Client: What is the target?

Consultant: A DUF2846 domain-containing protein from Thioclava sp. SK-1, possibly just one domain of it. The site spans several strands and nearby loops, mixing hydrophobic and charged side chains.

Client: The target sequence is MIWLWWALAAVAQDRPEGLLWVHSDLPRVFPLQVQTDAGRDYYLELRSTEDERRVLGAYVRGGAFFRVLTPPGAYRIAIVSGRDWDAQAHVFKEPGQAIILDEVFRFRAGFARKNGWLLDLRDTGQGADLHQIGLCQRLSFEQVTPEPEDPFAARFQTDVIERFCG

The starting binder, a nanobody, is DVQLQASGGGSVQAGGSLRLSCVASQNIFNIPELGWYRQVPGSQRERVALIFYGSIFYAGSVEGRFTISRDNAKNSIYLQMNNLKPEDSAVYYCRAVTLDDYWGQGTQVTVSS

Consultant: Numbering is sequential along each chain, not an antibody scheme. All structures and binding changes here are computed, not measured. Each step is compared with the best design so far, the template.

Client: The first step is L50M+F52L+D101E. In the binder's CDR2, Leu50 touches target Ile100, and Phe52 covers target Ala78, Ile79, Val80, Ala98 and Ile100. In CDR3, Asp101 grazes target Arg54.

Consultant: This is predicted to bind much worse. Met50 and Glu101 keep the old contacts, but Leu52 loses target Ala78 and Ile79. Leucine probably covers this hydrophobic patch less well than a ring.

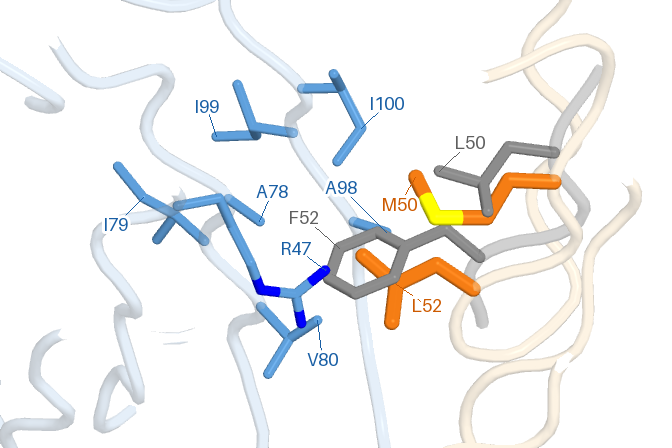
F52L and L50M near target Ala78, Val80 and Ile100, with old side chains gray, new ones orange and target residues blue. Only one of the repeated predictions is pictured each time, with dashes for its possible hydrogen bonds; only those that persist from model to model count as bonds in the text.

Client: What about E33T+F57I+R95T? Binder Glu33, in CDR1, forms a salt bridge with target Arg47, Phe57 rests on target Ile100, and Arg95 hydrogen-bonds to target Glu52's backbone.

Consultant: Predicted affinity decreases sharply, and no reliable pose emerges. Threonine cannot form the salt bridge, one plausible cost among three changes.

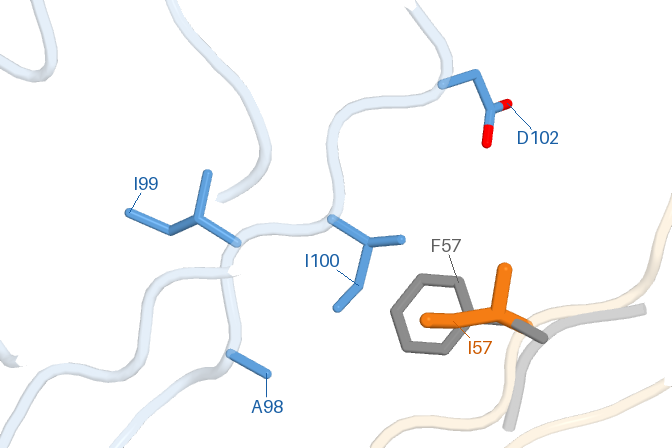
F57I beside target Ala98, Ile99 and Ile100.

Client: And F29K+S55N+F57M? Binder Phe29 has no lasting contact, Ser55 brushes target Ala98, and Phe57 lies on target Ile100.

Consultant: This is predicted to stabilize the complex and becomes the template. Asn55 hydrogen-bonds to target Ala98's backbone, Met57 keeps target Ile100, and Lys29 still lacks a steady partner. The longer amide's reach to the strand may help, though no mutation is isolated.

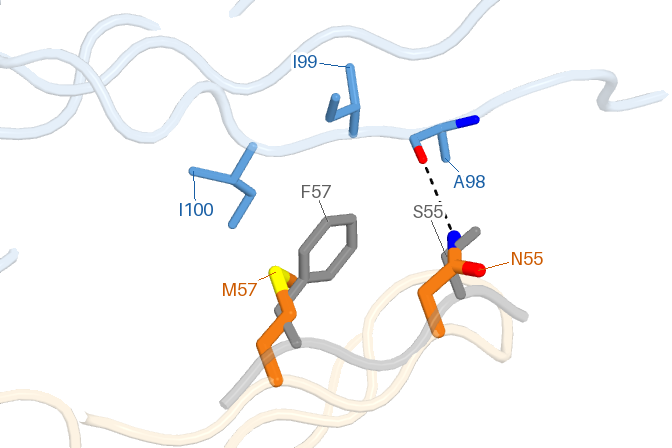
F57M and S55N beside target Ala98, Ile99 and Ile100.

Client: Next is F52V+M57Y+L99S. Binder Phe52 spans the hydrophobic patch and Met57 touches target Ile100. Leu99 contacts target Ala89 and His90, and its backbone bonds to target Arg54.

Consultant: It is expected to be a far weaker binder. Val52 retains only target Ala98, Ser99 makes just glancing contacts, and binder Asn55 loses its bond. Tyr57 adds a hydrogen bond to target Asp102, but that apparently cannot offset the uncovered patch.

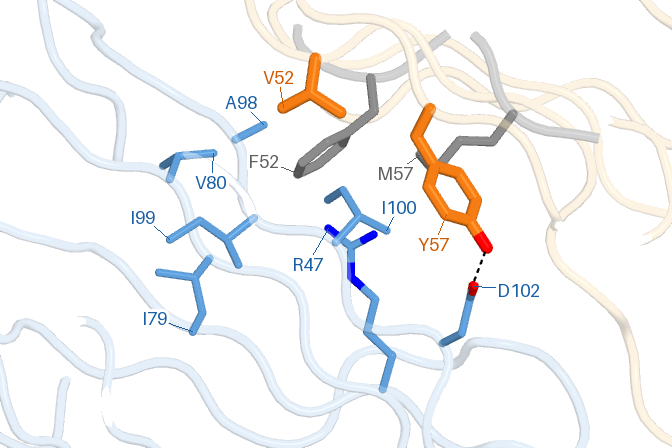
F52V and M57Y near target Val80, Ala98, Ile100 and Asp102.

Client: How about E33D+N55A+D101L? Binder Glu33 pairs with target Arg47, Asn55 bonds to target Ala98, and Asp101 skims target Arg54.

Consultant: These are predicted to destabilize the complex greatly. The pose shifts, and the binder's framework loses contacts with target Glu50 and Glu52. Asp33 keeps the salt bridge and Leu101 meets target Glu52, a poor partner for a hydrocarbon. Ala55 touches target Ala98 without the hydrogen bond, which may also contribute.

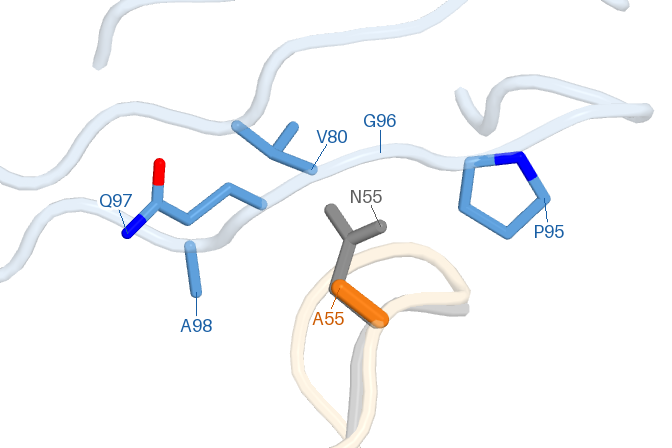
N55A near target Gln97 and Ala98, with the old binder laid onto the new pose.

Client: Then Y53F+N55H+L99Q+D101W? Binder Tyr53 lies against target Val80, Pro95 and Ala98. Asn55 bonds to target Ala98, Leu99 meets target Arg54, Ala89 and His90, and Asp101 grazes target Arg54.

Consultant: Predicted affinity decreases steeply. With no trustworthy pose, contacts cannot explain which mutations are responsible.

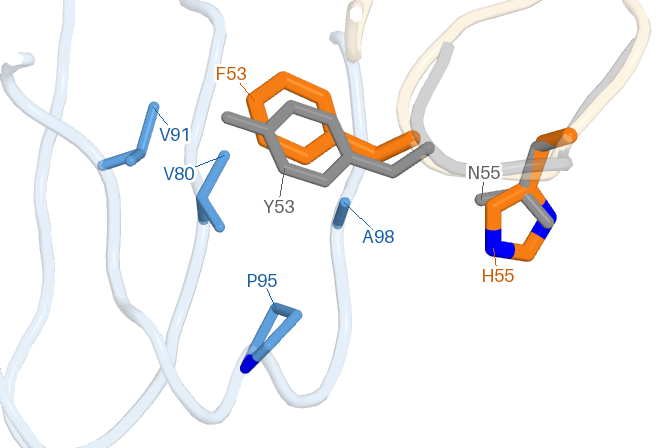
Y53F and N55H near target Val80, Pro95 and Ala98, with the variant laid onto the earlier pose.

Client: What of E33D+F52W+N55H+M57F? Binder Glu33 pairs with target Arg47, Phe52 covers the patch, Asn55 bonds to target Ala98, and Met57 touches target Ile100.

Consultant: This is predicted to bind worse. Asp33 keeps the salt bridge but nears target Glu45, a like charge. Trp52 loses target Ile99 and Ile100, which Phe57 contacts, and His55 bonds to target Gly96's backbone instead. Binder Tyr53 leaves target Pro95 and Ala98, suggesting that the bulkier rings rearrange CDR2.

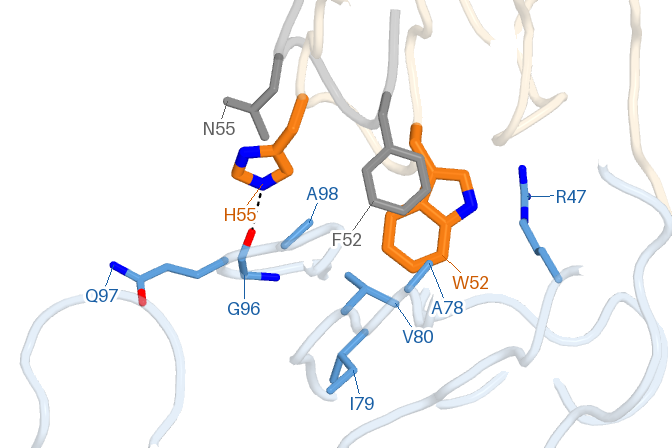
F52W and N55H near target Ala78, Val80, Gly96 and Ala98.

Client: Now E33D+F52Y+V97I+L99S. Binder Glu33 pairs with target Arg47, Phe52 covers the patch, Val97 leans on target Arg54, and Leu99 meets target Arg54, Ala89 and His90.

Consultant: Predicted affinity increases, making this the template. Asp33 and Ile97 keep their partners, and Tyr52 covers much the same patch. Ser99 gives up target Arg54 but hydrogen-bonds to target Gln88's backbone and pairs backbones with target Ala89. A small polar residue seems to suit that loop, perhaps only with a ring at binder position 52, since serine made no such bonds alongside Val52.

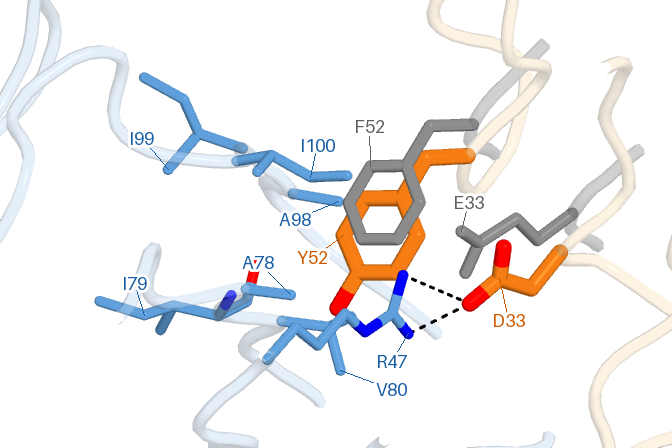
F52Y and E33D near target Arg47, Ala78, Ala98 and Ile100.

Client: And Y52W+I97V+S99L? Binder Tyr52 sits on the patch, Ile97 on target Arg54, and Ser99 bonds to target Gln88 and Ala89.

Consultant: Expect a much weaker binder. Trp52 trades target Ile79 and Ile99 for Tyr43 and Glu45, while Val97 keeps target Arg54. Leu99 regains its bond to target Arg54 but loses serine's two. Both the displaced ring and the lost bonds could matter.

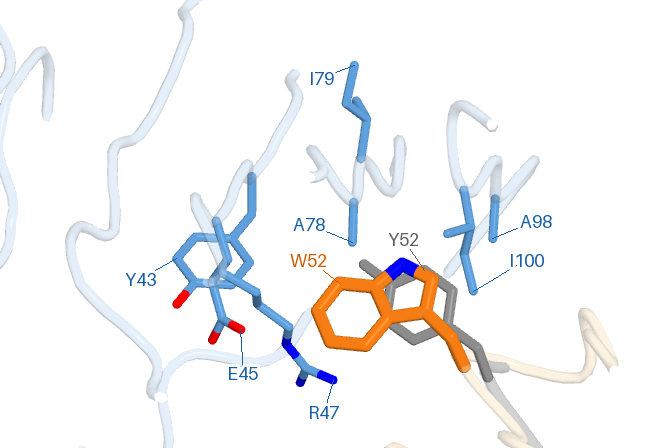
Y52W near target Tyr43, Glu45, Ala78 and Ile100.

Client: What about I56T+M57Y+D100N? Binder Ile56 has no stable contact, Met57 touches target Ile100, and Asp100 brushes target Arg54.

Consultant: This is predicted to bind better and is carried forward as the template. Tyr57 rests on target Ile99 and Ile100 and hydrogen-bonds to the latter's backbone, while Thr56 and Asn100 add no contacts. Tyrosine's mix of packing and bonding is the likeliest reason, although it did not rescue the Val52 design.

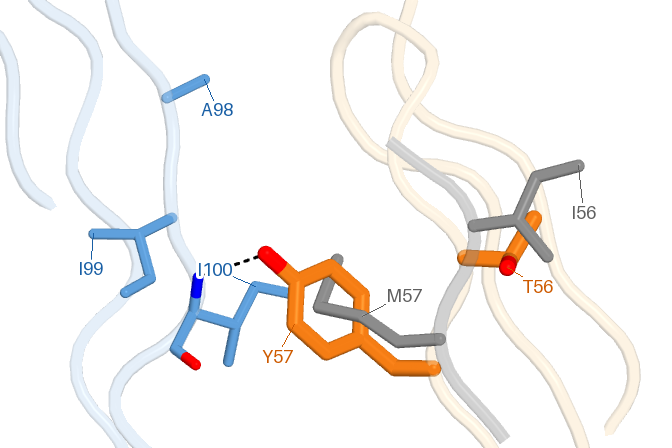
M57Y and I56T beside target Ala98, Ile99 and Ile100.

Client: Consider N55F+Y57I+D101W. Binder Asn55 and Tyr57 bond to the backbone of target Ala98 and Ile100, respectively, and Asp101 skims target Arg54.

Consultant: A large decrease in affinity is predicted, with the pose uncertain. Neither the phenylalanine nor the isoleucine side chain can hydrogen-bond, so the strand plausibly loses two anchors.

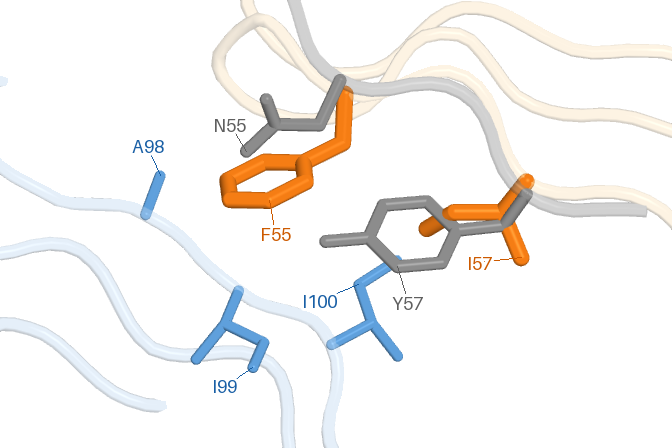
N55F and Y57I near target Ala98 and Ile100, with the variant laid onto the earlier pose.

Client: How does D33E+Y52W+S99Q fare? Binder Asp33 pairs with target Arg47 near Glu45, Tyr52 covers the patch, and Ser99 holds target Gln88, Ala89 and His90.

Consultant: It is predicted to destabilize the complex substantially. Glu33 keeps the salt bridge, and Trp52 loses only target Ile79. Gln99 still bonds to target Gln88 but loses Ala89 and His90, perhaps being too long to sit close.

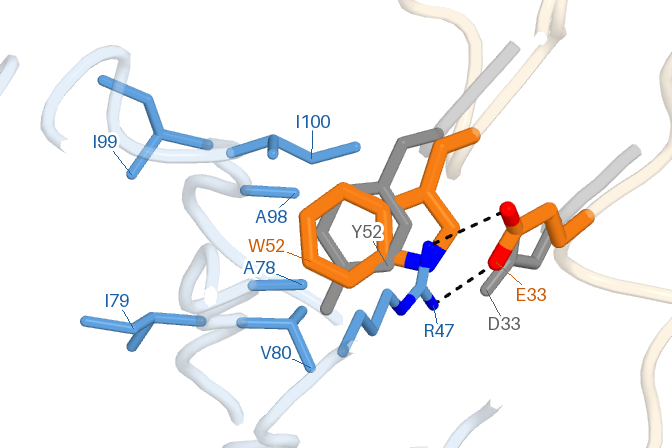
Y52W and D33E near target Arg47, Ile79 and Ile100.

Client: And L50N+Y52F+S99D+D101I? Binder Leu50 grazes target Ile100, Tyr52 covers the patch, Ser99 holds the target's Gln88 loop, and Asp101 brushes target Arg54.

Consultant: The variant is predicted to bind far worse, despite a new salt bridge between binder Arg95 and target Glu52. Asn50 and Ile101 make only faint contacts, and Phe52 loses target Val80. Asp99 leaves the loop, keeping just a backbone bond to target Arg54, which may be the main cost.

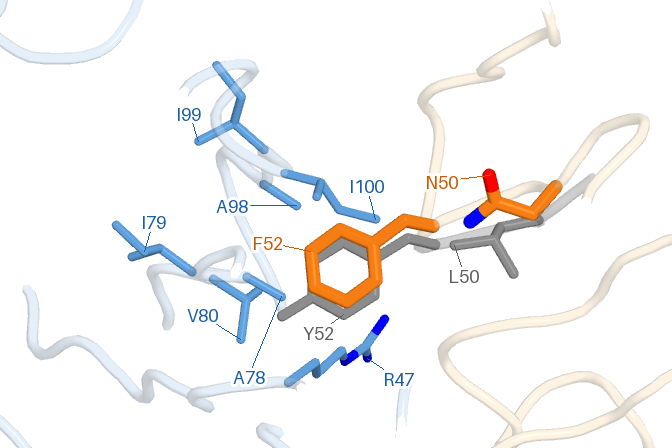
Y52F and L50N near target Ala78, Val80 and Ile100.

Client: What about L50I+Y52M+R95Y? Binder Leu50 skims target Ile100, Tyr52 covers the patch, and Arg95 bonds to target Glu52's backbone and touches target Arg54.

Consultant: It is expected to be a much weaker binder, with no dependable pose. Losing the ring at binder position 52 fits earlier results, but replacing Arg95 could also matter.

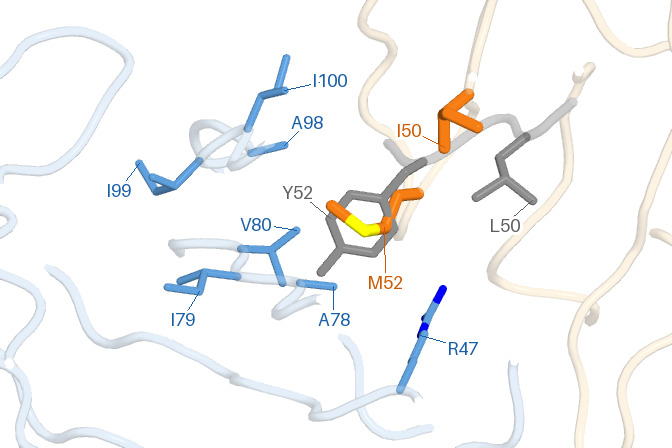
Y52M and L50I near target Ala78, Val80 and Ile100.

Client: Then D33E+Y53E+I97E? Binder Asp33 pairs with target Arg47, Tyr53 touches target Val80, Pro95 and Ala98, and Ile97 touches target Arg54.

Consultant: Predicted affinity decreases greatly, and the binder's placement is unclear. Glu53 would put charge against a nonpolar surface, a possible penalty.

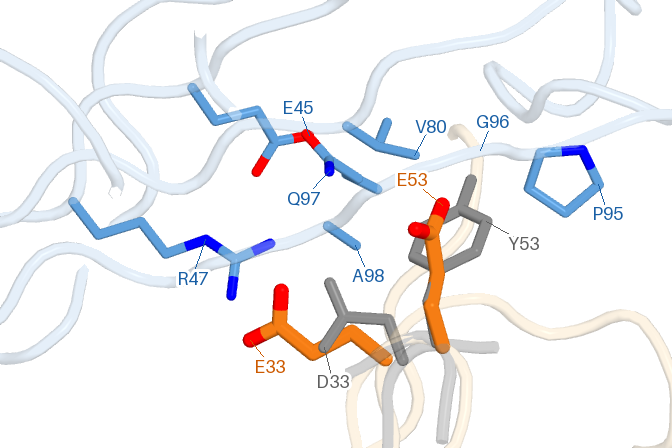
Y53E and D33E near target Arg47, Val80 and Pro95, with the variant laid onto the earlier pose.

Client: And Y52N+Y57E+D101R? Binder Tyr52 covers the patch, Tyr57 rests on target Ile99 and Ile100, and Asp101 grazes target Arg54.

Consultant: These are predicted to destabilize the complex severely, leaving no convincing pose. Polar replacements for both rings probably cover the hydrophobic strands poorly.

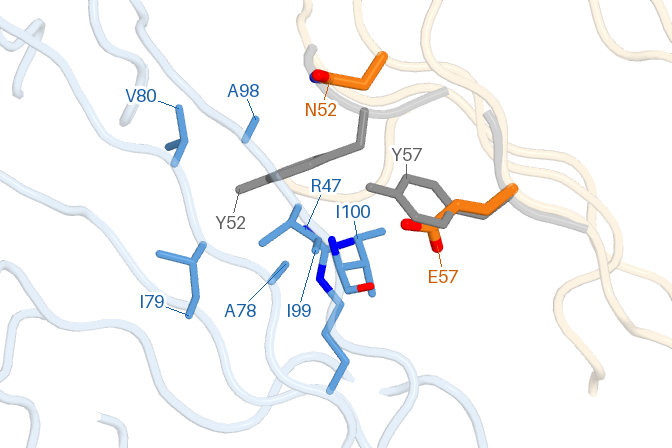
Y52N and Y57E near target Ala78, Ile99 and Ile100, with the variant laid onto the earlier pose.

Client: Which design is best overall?

Consultant: The template carrying F29K+E33D+F52Y+S55N+I56T+F57Y+V97I+L99S+D100N. It is predicted to bind far better than the start, with a confidently modelled interface. Its sequence is DVQLQASGGGSVQAGGSLRLSCVASQNIKNIPDLGWYRQVPGSQRERVALIYYGNTYYAGSVEGRFTISRDNAKNSIYLQMNNLKPEDSAVYYCRAITSNDYWGQGTQVTVSS

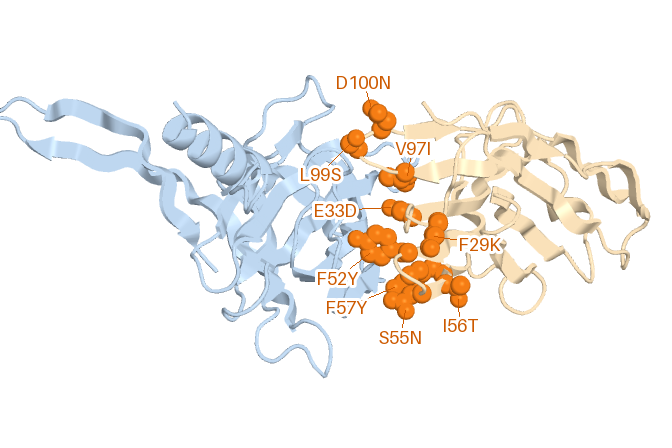
The whole final complex, with the target pale blue, the binder pale orange and side chains that differ from the start as orange spheres.

Client: So what does this target want?

Consultant: The predictions favor aromatic cover for its hydrophobic strands, edged with backbone hydrogen bonds. On the binder, that means tyrosine or phenylalanine at 52, Tyr53 beside it, Asn55 bonding to target Ala98, and Tyr57 on target Ile99 and Ile100. They also favor an acid at binder position 33 for target Arg47, Arg95 for target Glu52, a branched hydrophobic residue at 97 against target Arg54, and small, polar Ser99 for the target's Gln88 loop.

Avoid tryptophan or nonaromatic residues at binder position 52, acids on the hydrophobic patch, and larger replacements for Ser99. Every variant replacing binder Asp101 is also predicted to bind worse, though its faint contact does not explain why. Mutations always come in groups here, so each preference is an inference.